The nanobody in this design run covers a mixed surface on its target, a Tlde1 domain-containing protein. Strands and a helix present hydrophobic side chains, including a phenylalanine, with acidic residues on either side.

Target sequence: MYLCHSFLKNMDFLYEQRSGNFYLADIEDGRALVACGYSGKGQSRNNPVHQDRQALGPLPCGVWRIHPAITHKRLGPIAIPLTQTKGETFGRSAFYIHGDNSRGDYSASSGCIILPRDVRTFVSRSGIGTLTVVPG

Starting nanobody: EVQLVESGGGLVQPGGSLRLSCAASGFTFRFSFMSWVRQAPGKGLEWVATIYPLDIGTDYVDSVKGRFTISRDNAKKSLYLQMNSLRAEDTAVYYCARGGFGDLLSEYRGQGTLVTVSS

Folding the sequences together gives this model.
Amino acid sequence: MYLCHSFLKNMDFLYEQRSGNFYLADIEDGRALVACGYSGKGQSRNNPVHQDRQALGPLPCGVWRIHPAITHKRLGPIAIPLTQTKGETFGRSAFYIHGDNSRGDYSASSGCIILPRDVRTFVSRSGIGTLTVVPG
Amino acid sequence: EVQLVESGGGLVQPGGSLRLSCAASGFTFRFSFMSWVRQAPGKGLEWVATIYPLDIGTDYVDSVKGRFTISRDNAKKSLYLQMNSLRAEDTAVYYCARGGFGDLLSEYRGQGTLVTVSS
């Protein structure tokens, strides 16, 4: 019986708040840029000093568990729930990686990480369960 | 530094086939989304196909589904596009690019290779 998941034990995703860069990282091979996204709203978008701001700041720094993707009634297809395992949420809740809106004006996030559909499809299929968020 | 070099373009009759190649260096190739995009004469860039990191998926623009196949060799750091049943509207300069469909315009791309489909 072949189980593909075990080769992924040494891999994590990494998101930088300031740049919006989303990486795939391996302990031995370093990291590679996968995509650029954003997190947070308005002047708080991608701003680490605002990560404590309810419904405005970027997804907070820390280590996060990645859960199976869902089709969310409000957030759309391939919404990926996140729960923090290390760090501070500052009383904030309901964290996801989800898609952009049709306006393309950086208004789809109130604190979730926004990434394109192909990237979210990759995350959900990869079997990689950990996301680290840093200020950048 | 990231380098991408396309090759394999040429003149081909409608219904014919070509295989494009892209040699990549300067980044962790197997961890990257890789795409083919094309630019027809006087037109903007059009996304053609994407292969996912770790080779766990592919996507194609509808107009090439069933005719084109994206693939790669991670050991050789080479990306490929097998193009079958070519049509005049496939005439374009083809570029390989690092990145997926949603990130094409912000990613690196090579110099391109010209494909001309003509009787």
């Amino acid at each position: 019986m072949y189980l593909c998941h075990s080769f992924l034990k040494n891999m994590d995703f990494l998101y930088e708040q300031r740049s919006g860069n989303f990486y795939l990282a391996d302990i031995e091979d370093g990291r590679a840029l996968v995509a650029c996204g954003y997190s947070g709203k308005g002047q708080s978008r991608n701003n680490p000093v605002h990560q404590d701001r309810q419904a405005l700041g970027p997804l907070p720094c820390g280590v996060w568990r990645i859960h199976p993707a869902i089709t969310h009634k409000r957030l759309g297809p391939i919404a990926i729930p996140l729960t923090q395992t290390k760090g501070e949420t500052f009383g904030r809740s309901a964290f996801y990686i989800h898609g952009d809106n049709s306006r393309g004006d950086y208004s789809a996030s109130s604190g979730c990480i926004i990434l394109p559909r192909d990237v979210r499809t990759f995350v959900s299929r990869s079997g990689i369960g950990t996301l680290t968020v840093v200020p950048g | 530094e990231v380098q991408l070099v396309e090759s394999g373009g040429g003149l081909v009759q409608p219904g014919g086939s070509l295989r494009l190649s892209c040699a990549a260096s300067g980044f962790t190739f197997r961890f990257s989304f890789m795409s083919w995009v094309r630019q027809a004469p006087g037109k903007g860039l059009e996304w053609v196909a994407t292969i996912y990191p770790l080779d766990i998926g592919t996507d194609y623009v509808d107009s090439v589904k069933g005719r084109f196949t994206i693939s790669r060799d991670n050991a050789k750091k080479s990306l490929y596009l097998q193009m079958n049943s070519l049509r005049a509207e496939d005439t374009a300069v083809y570029y390989c690019a690092r990145g997926g469909f949603g990130d094409l315009l912000s990613e690196y791309r090579g110099q391109g290779t010209l494909v001309t489909v003509s009787s």

All structures and binding outcomes here are computed predictions, not measurements. Residues are numbered sequentially along each chain, not by an antibody scheme. Each variant makes substitutions in the best binder so far, called the reference. Because they come in pairs, the role of either one can only be inferred.

## Positions 100 and 103

What do Gly100Glu and Asp103Asn mean for binding? Predicted binding becomes much weaker, so neither is kept.

In CDR3, Gly100 only grazes the target's Asp118. Glutamate lies against target Pro116, Asp118 and Val119, bringing two negative charges together, and the binder's Asp59 also ends up near Asp118. Repulsion is a likely cause. Asn103, meanwhile, makes no lasting contact.

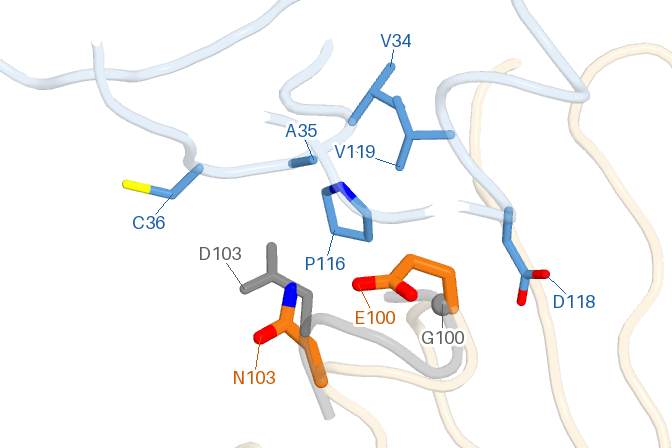
Gly100Glu and Asp103Asn near target Val34, Pro116 and Asp118, with old side chains gray, new ones orange and target residues blue. Each close-up shows one of several predicted models, with close polar atoms joined by dashes; the text follows the consensus of the predictions, so the two can differ.

## Positions 30 and 56

After Arg30Lys and Ile56Val, does the binder attach better? No, it is predicted to attach about as before, and the reference stays.

In CDR1, Arg30 forms salt bridges with target Asp26 and Asp29, while lysine reaches only Asp29. In CDR2, valine gives up target Ser126 but gains a backbone hydrogen bond to Arg125. These changes may be minor, or may cancel.

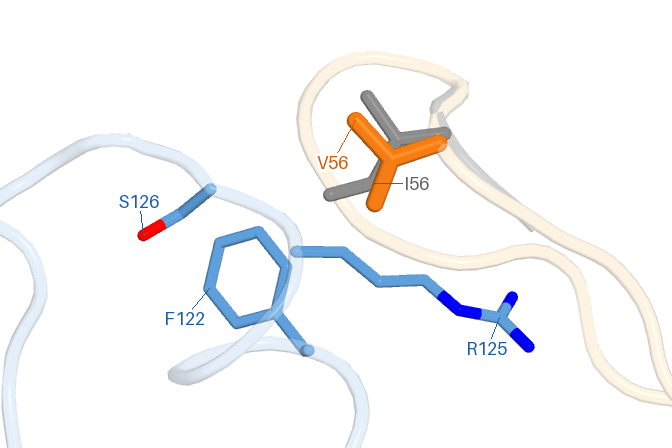
Ile56Val beside target Phe122, Arg125 and Ser126.

## Positions 56 and 103

Where does the variant with Ile56Leu and Asp103Ser stand? It is predicted to be ahead of the reference, and both substitutions carry forward.

Leucine keeps contact with target Phe122 and Ser126 and adds a backbone hydrogen bond to Arg125. Ser103 touches the target only lightly, but it removes a negative charge from a loop near target Asp118. Either change could help.

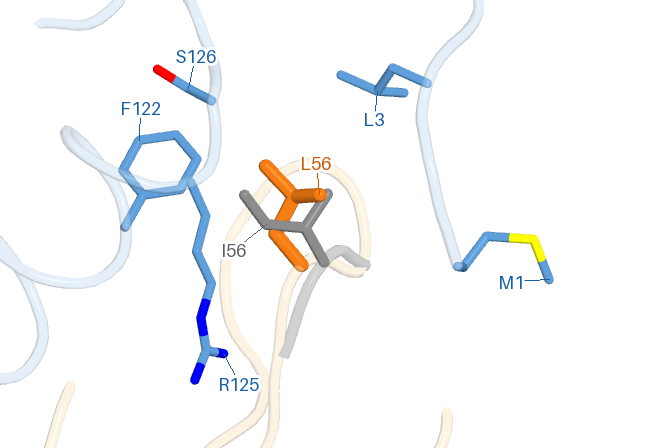
Ile56Leu beside target Phe122, Arg125 and Ser126.

## Positions 31 and 98

Do Phe31Asn and Arg98Phe give the target a stronger partner? No, the prediction is a far weaker one, and both are dropped.

Phe31 rests against target Met11, Leu24, Asp26, Asp29 and Ala32, while Arg98 in CDR3 just brushes target Leu33. The variant cannot be placed reliably, but a small polar asparagine plausibly fails to replace the ring's hydrophobic contact.

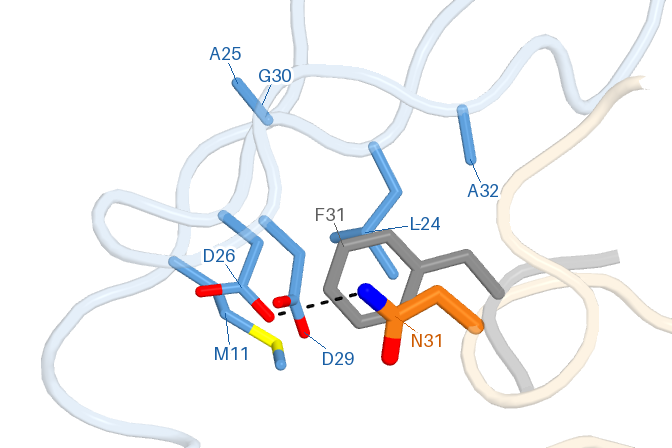
Phe31Asn near target Met11, Leu24 and Ala32.

## Positions 28 and 52

Is the variant with Thr28Met and Tyr52Val a stronger or weaker binder? Much weaker in the model, so it is set aside.

Met28 in CDR1 sits more closely against target Asp29 and Ala32 than threonine does. In CDR2, however, Tyr52 spans Asp118, Thr121 and Phe122 on the target helix, and valine reaches only Phe122. The binder's Leu56 also loses its backbone hydrogen bond. Reduced coverage of the helix probably outweighs any gain.

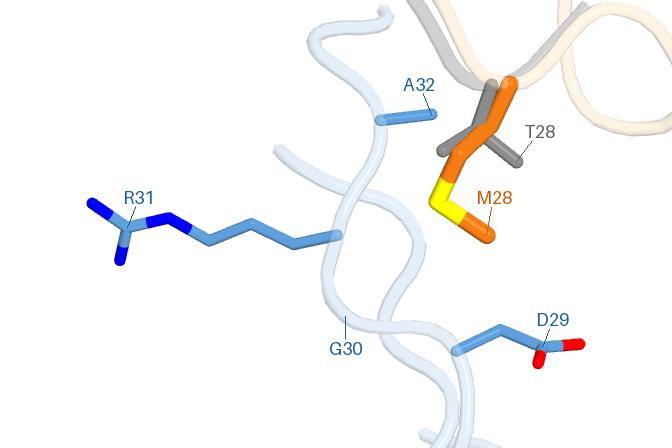
Thr28Met beside target Asp29, Arg31 and Ala32.

## Positions 31 and 54

What do Phe31Lys and Leu54Trp do to binding? They are predicted to impair it severely, and neither is retained.

The binder adopts a different pose. Lys31 abandons the target's hydrophobic strand residues and hydrogen-bonds to the backbone of Asp29. Leu54 spans target Met11, Leu24 and Phe122, whereas tryptophan leaves Phe122 and spreads over the patch Phe31 vacates. That broad contact apparently does not make up for the original arrangement.

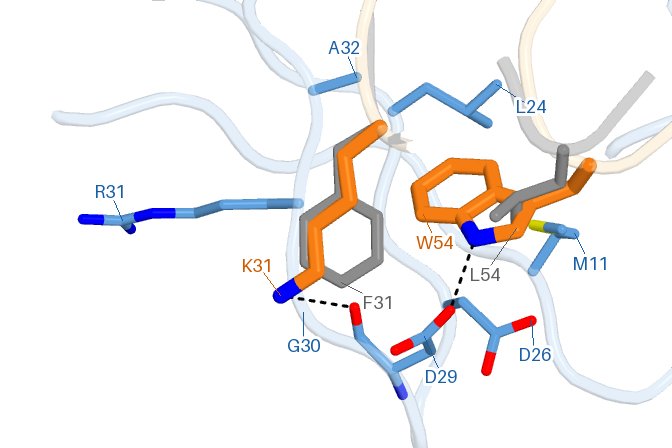
Phe31Lys and Leu54Trp near target Met11, Leu24 and Asp29, with the old binder laid onto the new pose.

## Positions 53 and 59

How do Pro53Phe and Asp59Arg affect binding? Computed binding becomes far weaker, and the reference stands.

In CDR2, Pro53 sits against target Phe122, and Asp59 skims target Asp118. No trustworthy pose emerges to explain the loss, though replacing a compact, rigid proline with a large aromatic residue could crowd the interface or reshape the loop.

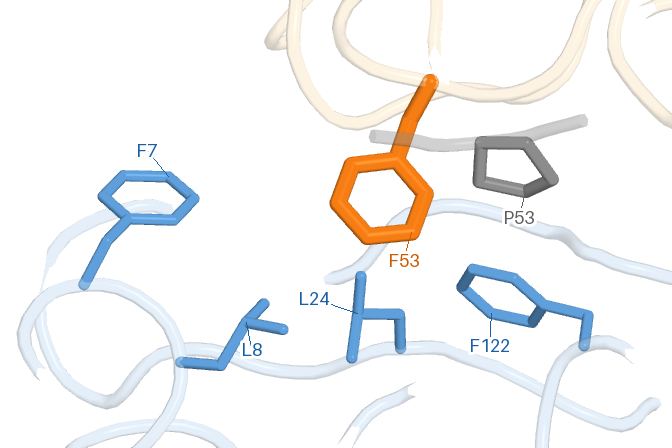
Pro53Phe near target Phe7, Leu8, Leu24 and Phe122.

## Positions 28 and 31

With Thr28Ser and Phe31Ser, does the binder attach better? No, it is expected to attach far less well, so both are discarded.

The variant's placement is uncertain. Thr28 makes only glancing contacts in the reference, so the likelier cost is removing the Phe31 ring from target Met11 and Leu24.

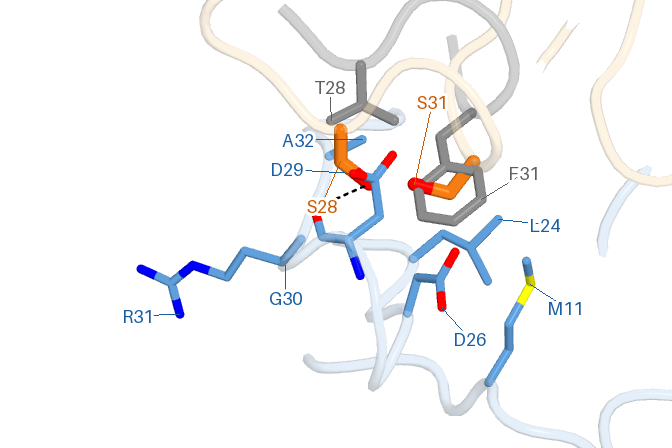
Thr28Ser and Phe31Ser near target Met11, Leu24 and Asp29.

## Positions 31 and 32

Where do Phe31Leu and Ser32Tyr leave the binder? Ahead in predicted binding, making this variant the new reference.

Leu31 loses target Met11 and Asp29, but keeps Leu24, Asp26 and Ala32 and adds the target's Arg31. Tyr32 settles against target Ala32, which serine hardly reaches. Binder position 31 thus seems to need hydrophobic bulk more than an aromatic ring.

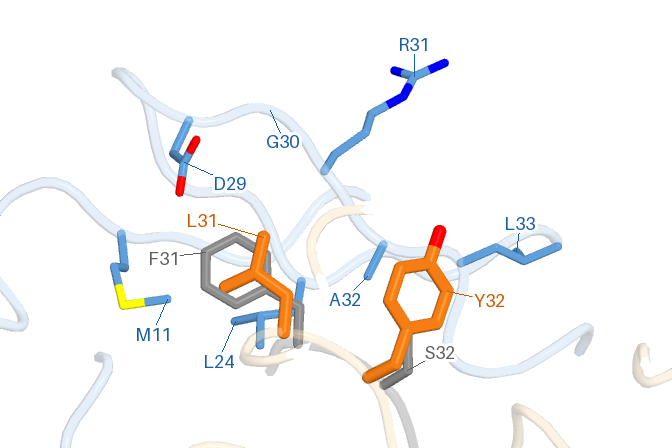
Phe31Leu and Ser32Tyr beside target Leu24, Arg31 and Ala32.

## Positions 53 and 100

Does the target get a stronger partner from Pro53Trp and Gly100His? No, a much weaker one by prediction, and neither is kept.

Pro53 nestles against target Leu24 and Phe122, while Gly100 is barely in contact with target Asp118. Without a dependable pose, the new contacts are unknown, but the result again suggests that large rings fit poorly at position 53.

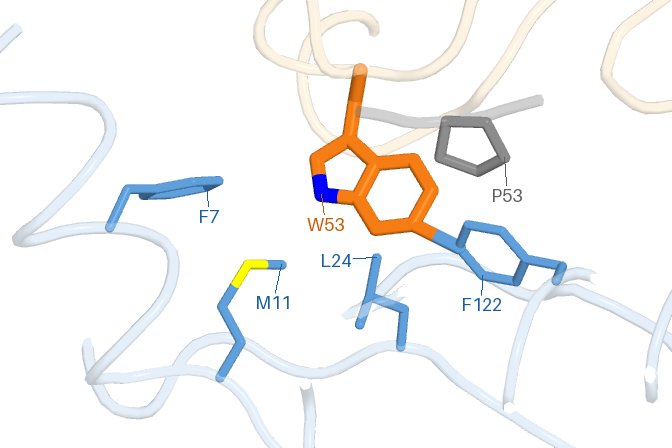
Pro53Trp near target Met11, Leu24 and Phe122.

## Positions 56 and 100

Is the binder stronger or weaker with Leu56Val and Gly100Arg? It is modelled as stronger, and both join the reference.

Val56 lets go of target Ser126 but retains Phe122 and the backbone hydrogen bond to Arg125. Arg100 lies along target Val34, Pro116 and Val119 and forms a salt bridge with Asp118. This charge pairing plausibly outweighs two losses: the binder's Phe33 leaves Asp118 and Val119, and its Phe101 no longer makes a backbone hydrogen bond to Asp118.

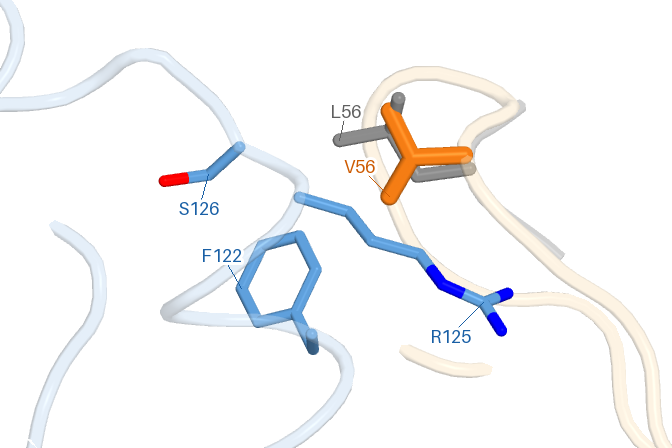
Leu56Val beside target Phe122, Arg125 and Ser126.

## Positions 52 and 56

What happens to binding with Tyr52Val and Val56Tyr? It is greatly impaired in the prediction, so the reference is unchanged.

Val52 keeps target Phe122 but loses Thr121. Tyr56 finds no stable contact, giving up valine's packing and its hydrogen bond to target Arg125. Both probably loosen CDR2's hold on the helix.

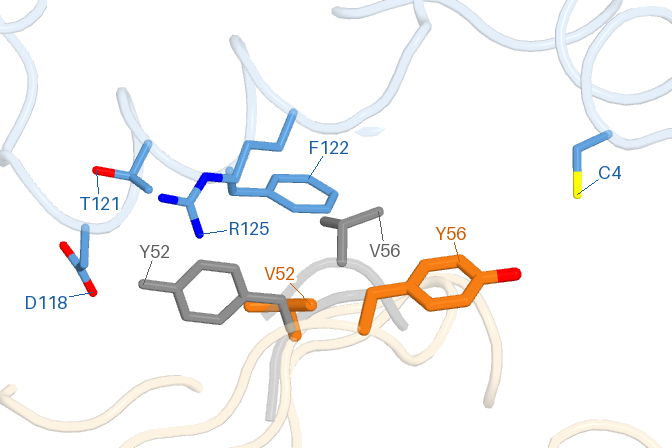
Tyr52Val and Val56Tyr near target Thr121, Phe122 and Arg125.

## Positions 32 and 33

What follows from Tyr32Ser and Phe33Met? Predicted binding becomes much weaker, and both are dropped.

Ser32 only grazes target Ala32. Phe33 links target Val34 on a strand with Phe122 on the helix, but methionine holds only Val34. The binder's Tyr52 and Leu54 lose helix contacts too, suggesting that the disturbance spreads from CDR1 into CDR2.

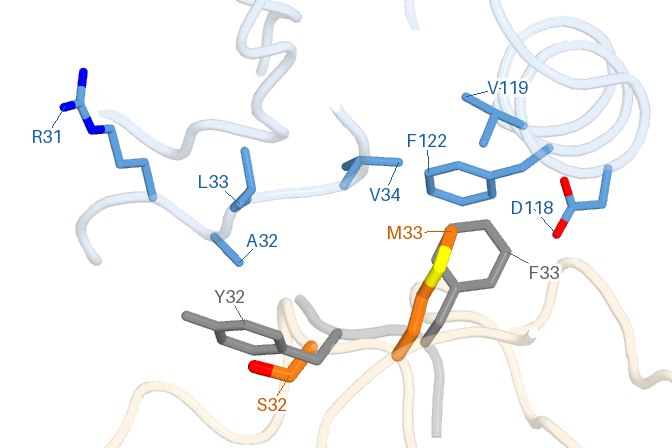
Tyr32Ser and Phe33Met near target Ala32, Val34 and Phe122.

## Positions 32 and 56

Does the binder attach better after Tyr32Ser and Val56Ile? No, it is computed to attach far less well, and neither carries forward.

Ile56 reaches target Ser126 but lacks the backbone hydrogen bond to Arg125. Serine again loosens the contact with target Ala32, and the binder's Thr28 loses a hydrogen bond to the backbone of target Asp29. Since an earlier variant exchanging isoleucine for valine comes out level, losing tyrosine is the likelier cause.

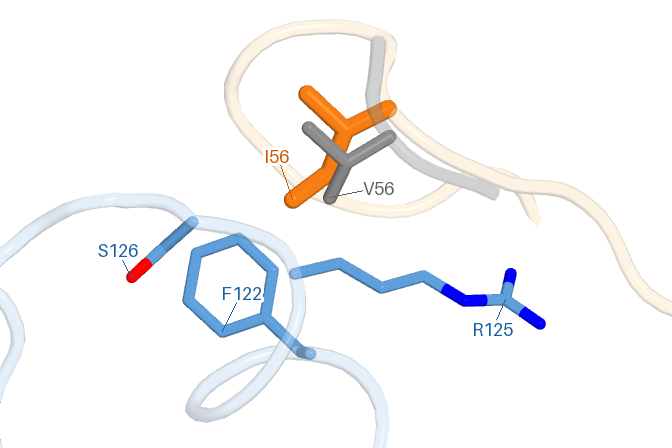
Val56Ile beside target Phe122, Arg125 and Ser126.

## Positions 56 and 100 revisited

Where does the variant with Val56Leu and Arg100Thr stand? Behind the reference in predicted binding, so it is not adopted.

Leu56 preserves valine's contacts and adds target Ser126. Thr100 hydrogen-bonds to target Asp118 but cannot form a salt bridge, and it misses Val34, Pro116 and Val119. The binder's Asp59 again approaches Asp118. Arginine's charge and reach may both matter.

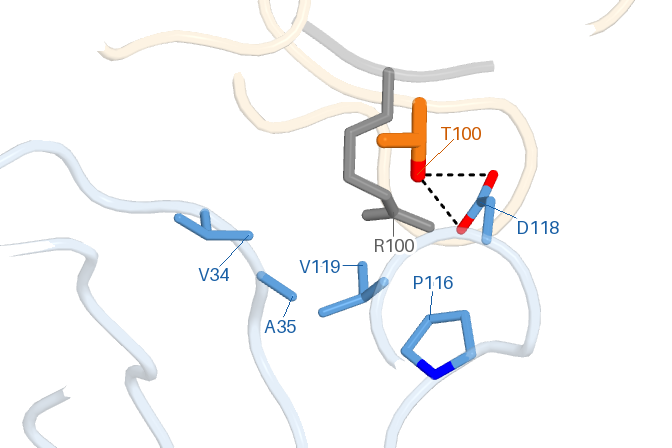
Arg100Thr near target Val34, Pro116, Asp118 and Val119.

## What this target wants

The best design overall carries Phe31Leu, Ser32Tyr, Ile56Val, Gly100Arg and Asp103Ser. It is predicted to bind far better than the starting nanobody, with a confidently modelled interface.

Final sequence: EVQLVESGGGLVQPGGSLRLSCAASGFTFRLYFMSWVRQAPGKGLEWVATIYPLDVGTDYVDSVKGRFTISRDNAKKSLYLQMNSLRAEDTAVYYCARGRFGSLLSEYRGQGTLVTVSS

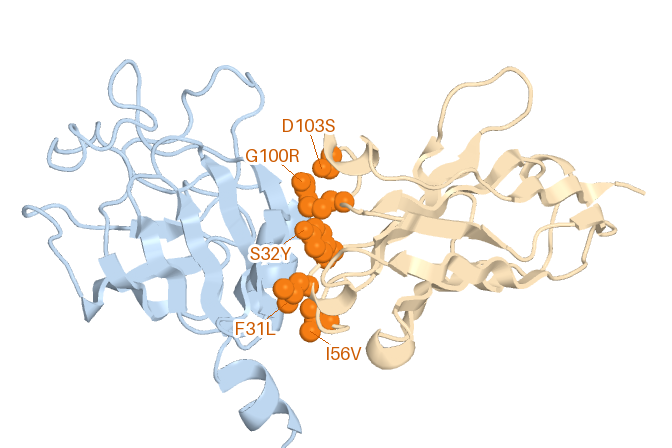
The whole final complex, with the target pale blue, the binder pale orange and side chains that differ from the start as orange spheres.

Along the target's strands, the predictions favor a positive residue at binder position 30 facing Asp26 and Asp29, a hydrophobic side chain such as leucine at 31, and tyrosine at 32. Around target Phe122, they favor keeping the binder's Phe33, Tyr52, Pro53 and Leu54, with valine or leucine at 56 making a backbone hydrogen bond to target Arg125. Near target Asp118, they favor arginine at 100 and possibly a neutral residue at 103.

Though always tested in pairs, the changes they disfavor are polar residues at 31, smaller side chains at 32, 33 or 52, large aromatics at 53, 54 or 56, and negative charge close to the target's Asp118.